# Replacements in a minibinder against kinesin light chain

The target is kinesin light chain from an unclassified Rotaria, possibly a single domain of the protein.

Target sequence: MKDYSKSLDYFQKCLTIYQQTLPERHPNQAITYSNIGDIHRLIGDYEKAIEFHRKALNIQENVQCNPLDCATTYINLGETYRQMKDYTTALTYYEKGLEIRENKLPKNHPDLAVVYHNLSKLYLSTRQYNMAMKNVQQAVEIAQEKLPSNHPHVLEYKETFEKIRKKM

Starting binder: SALEKIIEQFEELIEEVAEDAEEEKEMIEQLRALVEELKEMVDSGNGSREKINKIIAEIIKELVALIFKLAEQ

Structure prediction before any mutation:
Amino acid sequence: MKDYSKSLDYFQKCLTIYQQTLPERHPNQAITYSNIGDIHRLIGDYEKAIEFHRKALNIQENVQCNPLDCATTYINLGETYRQMKDYTTALTYYEKGLEIRENKLPKNHPDLAVVYHNLSKLYLSTRQYNMAMKNVQQAVEIAQEKLPSNHPHVLEYKETFEKIRKKM
Amino acid sequence: SALEKIIEQFEELIEEVAEDAEEEKEMIEQLRALVEELKEMVDSGNGSREKINKIIAEIIKELVALIFKLAEQ
């Protein structure tokens, strides 16, 4: 089991330094909040994960933010709600993030594959196997084209593909 | 003086993280170089607020990336 307590302490120290120096709503502060949120999700503290991702989103929506940063925060919220088994809320956030990424990124961009894979896991969990297969195939196709064959994402997407295939 | 305190806080945190990040020598060297650049800018008095803020933001960005990489290990 990984020990995340040191990393959370380091992130808090970064926030403390940052708050003494730059505007409270600087985009780089949103990155820190997003990473804290992800660590809380990995720990299983979903309430804090949502809190910190919402703090990141608040900054991103109120400054001249890159829409793709907002998309990343939406995807992270979607993943948190999926792990909570709130699939309706998860799908809403995934769709928000996907809309932005499809508008801004090339069709074969690896960041799109991440969302397709997340959707495939959601559809697998809700027993919508045709939709799950459609999305995981898109994720695998992009990952095989853009990433080395031993890349963690390639391996993970293929594992999900096999899980879905066995259910069909 | 306020900036000098901030520089000390960065130096302390970077070296604390470096003890846990022995394998990330390149990232640690980059962080130390950024702090040194900030230090020179503050000491010389020639840094604009914009330039100082840019370096601080870059230090935080790189430090956050390093810390997250440690959390994933």

All structures and binding outcomes here are computed, and no affinity measurement backs them.

1. The binder replacement E16->D, in helix 1, leaves predicted affinity essentially unchanged. E16 forms a salt bridge with target K13 but also lies near the like charge of target D9. The shorter aspartate gives up both interactions while keeping the packing and backbone hydrogen bond to target Y10, so the lost attraction and repulsion may roughly cancel. The starting design remains the incumbent, the best design so far.

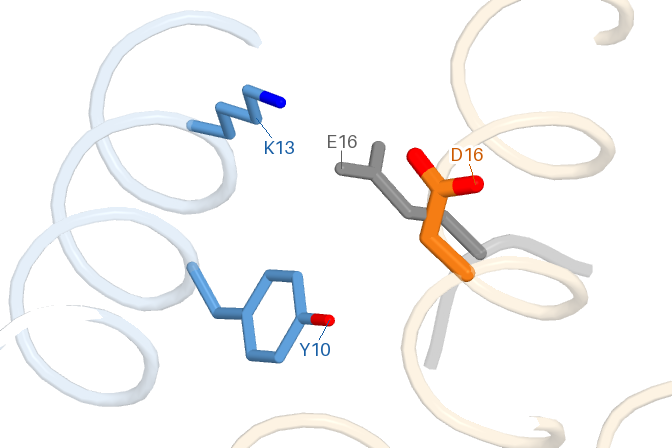
E16->D with target Y10 and K13; in the close-ups, the old side chain is gray, the new one orange and the target's residues blue. These views use one predicted model apiece and draw its polar contacts as dashes; some don't hold up in repeat predictions, and the text doesn't count them.

2. Together, F10->L in helix 1 and M27->E in helix 2 are predicted to strengthen binding. Leucine lies against target I17, as phenylalanine did, and position 27 has no lasting target contact in either form. Binder I60 also reaches I17, while binder I6, L13 and I56 each lose some packing. These contacts do not explain the gain or assign it to either replacement. The mutant becomes the incumbent.

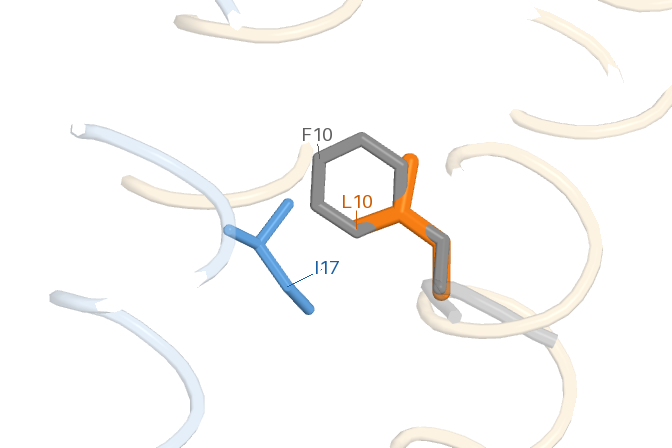
F10->L with target I17.

3. The pair D20->K in helix 1 and A71->W in helix 3 brings a large predicted loss. D20 makes a salt bridge with target K6 and a hydrogen bond to target Y10; lysine keeps neither and has the same charge as K6. Where A71 only grazes the target, tryptophan presses against D3, S7 and Y10, and binder L63 and V64 lose packing on target C14 and T32. Charge reversal, added bulk or both could be responsible. Neither replacement is kept.

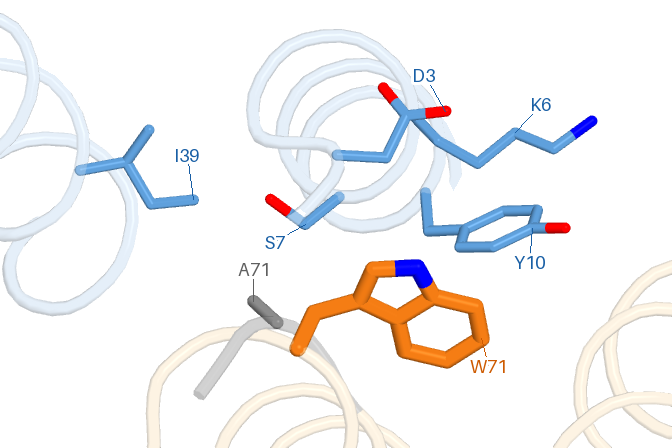
A71->W with target D3, K6, S7, Y10 and I39.

4. With A71->S alone, predicted affinity holds steady. Serine, like alanine, only brushes target K2, Y4, S7 and I39, although binder F68 loses its contact with I39. This edge of the interface appears to accept a small side chain whether polar or not. The incumbent keeps A71.

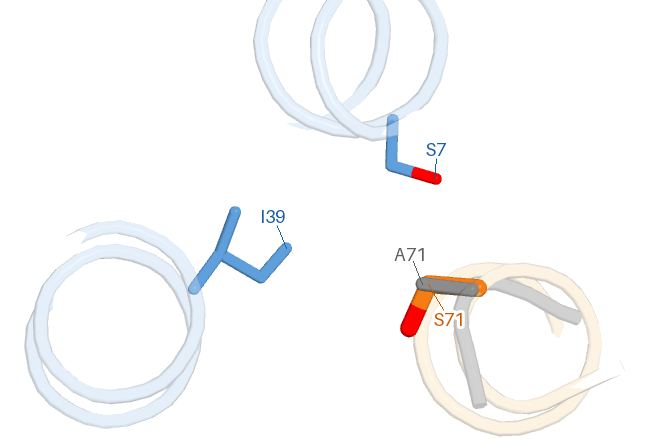
A71->S with target S7 and I39.

5. L13->M in helix 1 is computed to be neutral. Methionine retains leucine's packing against target Y10 and K13 and extends to C14. Nearby contacts are traded, with binder I6 moving from target T21 to I17 and binder Q9 leaving I17. Either hydrophobic side chain seems adequate here, and L13 stays.

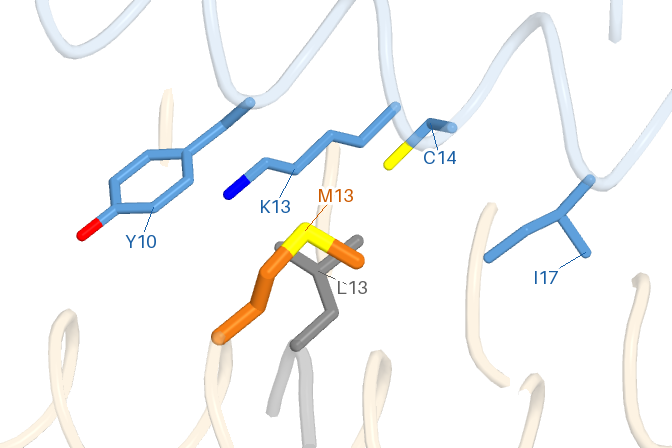
L13->M with target Y10, K13, C14 and I17.

6. Q9->M, also in helix 1, yields no appreciable predicted gain or loss. Glutamine already rests on target I17, and methionine adds a contact with target Q20. A more hydrophobic residue with an extra contact need not improve a design, perhaps because this position is peripheral. The incumbent is unchanged.

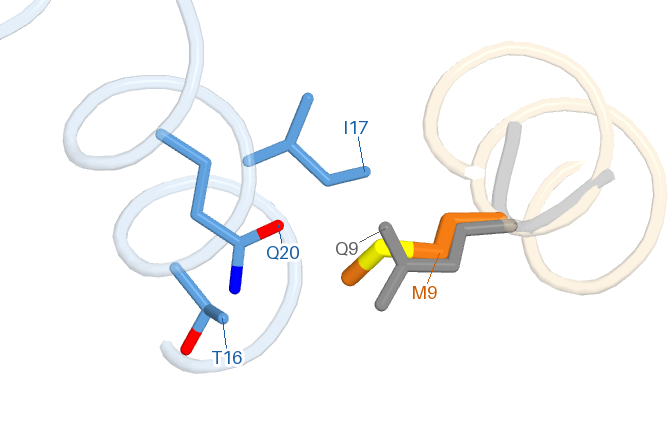
Q9->M with target T16, I17 and Q20.

7. Predicted affinity is higher with I67->R and F68->K, both in helix 3. Arginine preserves the packing of I67 against target S7, Y10 and F11, presumably through its long aliphatic stem, despite bringing a positive charge near target K6. Lysine gives up the contacts of F68 with target F11 and I39, but forms a hydrogen bond to N35 and a salt bridge with D38. That polar patch plausibly suits an amine better than an aromatic ring. Elsewhere, hydrogen bonds appear at binder L13, N53 and K61 and disappear at E16 and D20. The two effects cannot be separated, and both replacements enter the incumbent.

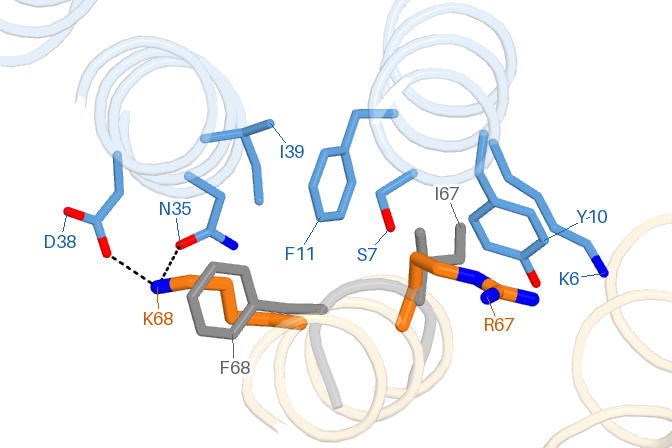
I67->R and F68->K with target K6, S7, Y10, F11, N35, D38 and I39.

8. E16->R is computed to be strongly unfavorable. Arginine still lies against target Y10 and forms a salt bridge with D9, but it faces the like charge of K13, glutamate's former partner. The binder shifts on the target, and its K68 loses the salt bridge with D38. Since aspartate gave up the K13 bridge at no predicted cost, the likelier problem is the arrival of a long, positive side chain. E16 is retained.

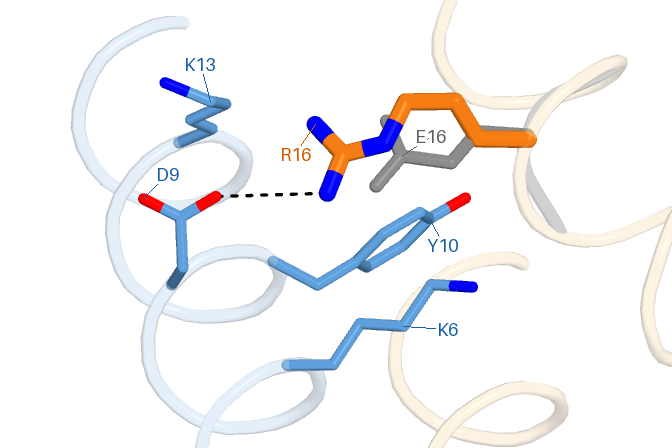
E16->R with target K6, D9, Y10 and K13, the old binder laid onto the new pose.

9. The replacement K68->R makes little difference to predicted binding. Arginine reproduces the hydrogen bond to target N35 and the salt bridge with D38. It also approaches the like charge of target R41, which may offset new contacts from binder A57 and V64. Either basic residue appears to serve, and the incumbent keeps lysine.

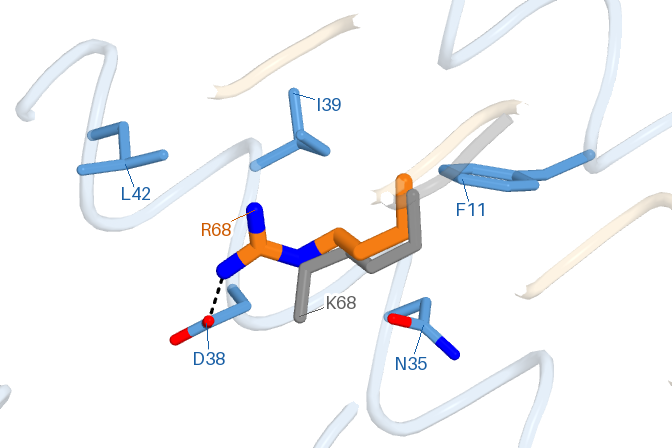
K68->R with target F11, N35, D38, I39 and L42.

10. D20->A, combined with E72->N near the end of helix 3, is predicted to weaken binding. Alanine cannot make the salt bridge with target K6, and binder E16 loses its bridge to target K13 as well. Asparagine removes a like charge near target D38 but makes only a glancing contact with K2. Both mutants lacking D20 fare worse, which suggests that its charge matters, though each carries a second replacement. The incumbent stands.

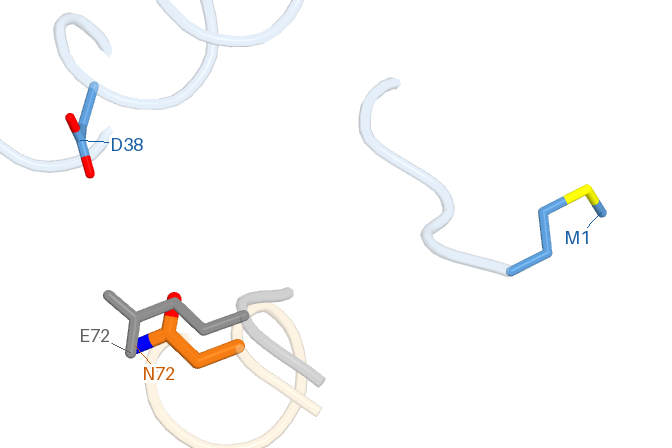
E72->N with target M1 and D38.

11. Predicted affinity is lower after V17->G in helix 1. Valine sits against the ring of target Y10, which glycine scarcely reaches, and the distant salt bridge between binder K68 and target D38 also disappears. Glycine removes hydrophobic surface and tends to loosen helices, and either effect could contribute. V17 stays.

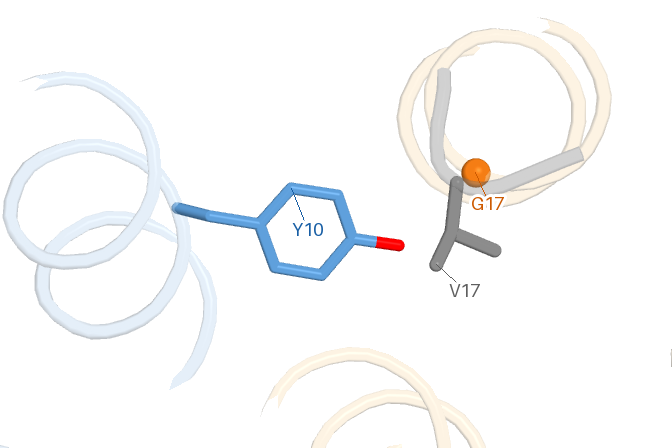
V17->G with target Y10.

12. I60->T, in the middle of helix 3, gives a predicted gain. Threonine contacts the same target residues as isoleucine, C14, I17 and Y18, with no new hydrogen bond of its own. Binder I6 gains packing on target Q20 and binder L10 on I17, while binder N53 loses its hydrogen bond to the backbone of target T21. The smaller, still branched side chain may let helix 1 settle more snugly, although the contacts do not establish this. The mutant is the new incumbent.

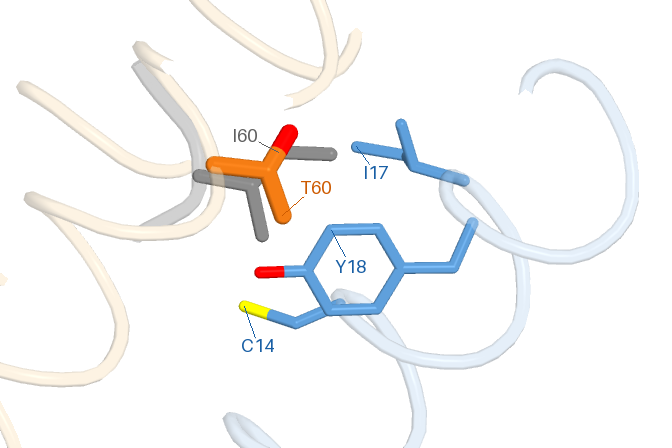
I60->T with target C14, I17 and Y18.

13. The combination of E11->K in helix 1 and R67->I is computed to be unfavorable. Neither residue at position 11 engages the target consistently. Isoleucine at 67 removes the like charge near target K6 and still meets Y10 and F11, but no longer S7. Binder L13 loses its backbone hydrogen bond to Y10, and binder N53 and T60 lose packing on target T21 and C14. Position 67 is the more direct suspect, but the charge reversal at 11 cannot be excluded. The mutant is set aside.

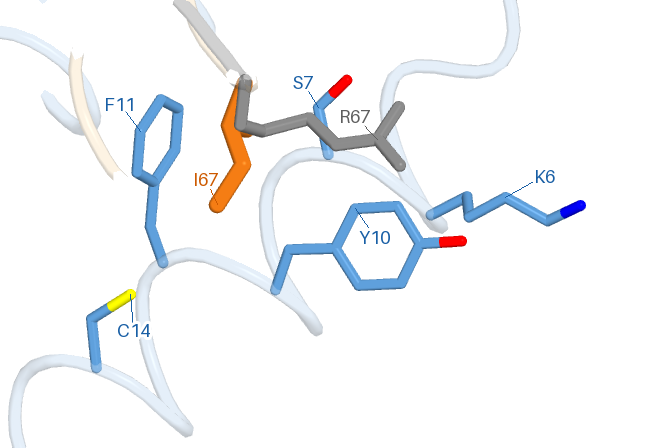
R67->I with target K6, S7, Y10, F11 and C14.

14. D43->E in helix 2 and K54->R in helix 3 leave predicted binding about where it was. Both conserve charge, and neither position holds a contact with the target before or after, so little effect is expected. Neither is carried forward.

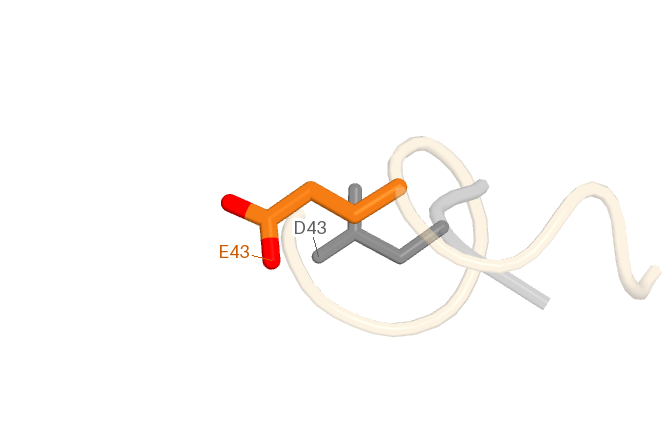
D43->E, with no target residue near enough to be drawn.

15. A predicted loss follows when R67->I is paired with E72->Q. This time isoleucine keeps the packing against target S7, Y10 and F11, and the two replacements remove the like charges near target K6 and D38. Yet binder L13, N53 and T60 lose the same contacts as in mutant 13. The recurrence suggests that arginine at 67 helps seat the binder as a whole, though it is never tested alone. R67 and E72 remain.

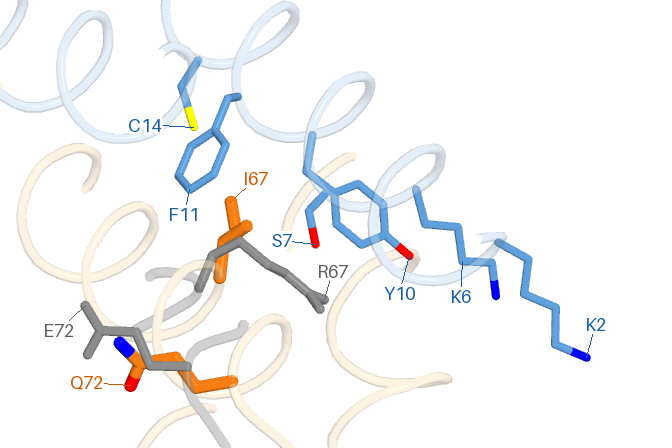
R67->I and E72->Q with target K2, K6, S7, Y10, F11 and C14.

16. N53->F with A57->G, both in helix 3, lowers predicted affinity. Phenylalanine meets target T21 just as asparagine does, without finding a new partner for its ring. Alanine fits against target Y18 and L22, whereas glycine only skims Y18 and N28. Losing that methyl group and its support for the helix is a plausible cause, but the phenylalanine may share responsibility. The incumbent is retained.

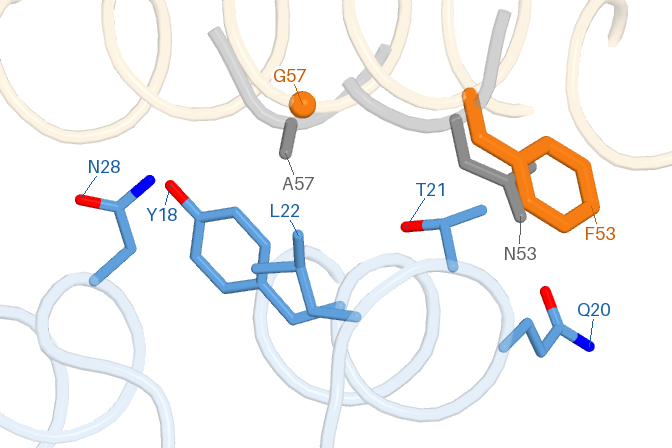
N53->F and A57->G with target Y18, Q20, T21, L22 and N28.

The best design overall is mutant 12, which carries F10->L, M27->E, I60->T, I67->R and F68->K. Its predicted affinity is far higher than that of the starting binder, and its interface is modelled with confidence.

Final binder: SALEKIIEQLEELIEEVAEDAEEEKEEIEQLRALVEELKEMVDSGNGSREKINKIIAEITKELVALRKKLAEQ

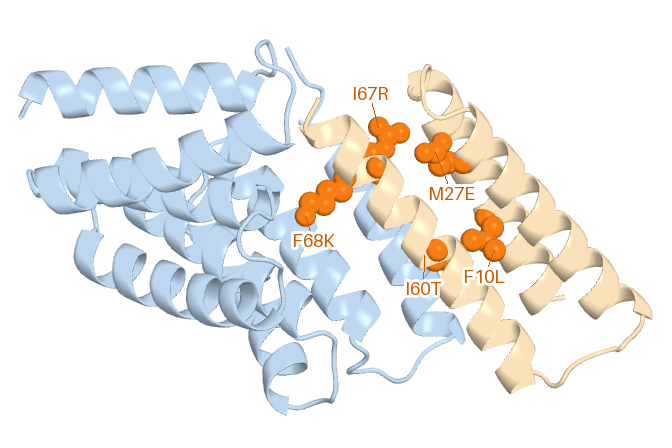
The final complex, with the target pale blue, the binder pale orange and the side chains that differ from the start as orange spheres.

The predictions favor a binder whose helices 1 and 3 cover the target surface formed by Y10, F11, C14, I17 and Y18 with mostly hydrophobic side chains of modest size. Binder L13, V17 and L63 surround target Y10, with methionine also accepted at 13, and binder V64 covers F11 and C14. Binder L10 meets I17, and binder A57 fits against Y18 and L22. At position 60, threonine is preferred to the larger isoleucine.

Around this core, the predictions favor acidic residues at binder positions 16 and 20, near target K13 and K6, and arginine at 67, lying across S7, Y10 and F11. Lysine or arginine suits position 68 beside target N35 and D38, although the final model retains only its packing on N35. Position 71 accepts alanine or serine. The clearest replacements to avoid are arginine at 16 and glycine at 17. On the evidence of paired replacements, the predictions also disfavor removing the acid at 20, returning to isoleucine at 67, and introducing tryptophan at 71, phenylalanine at 53 or glycine at 57.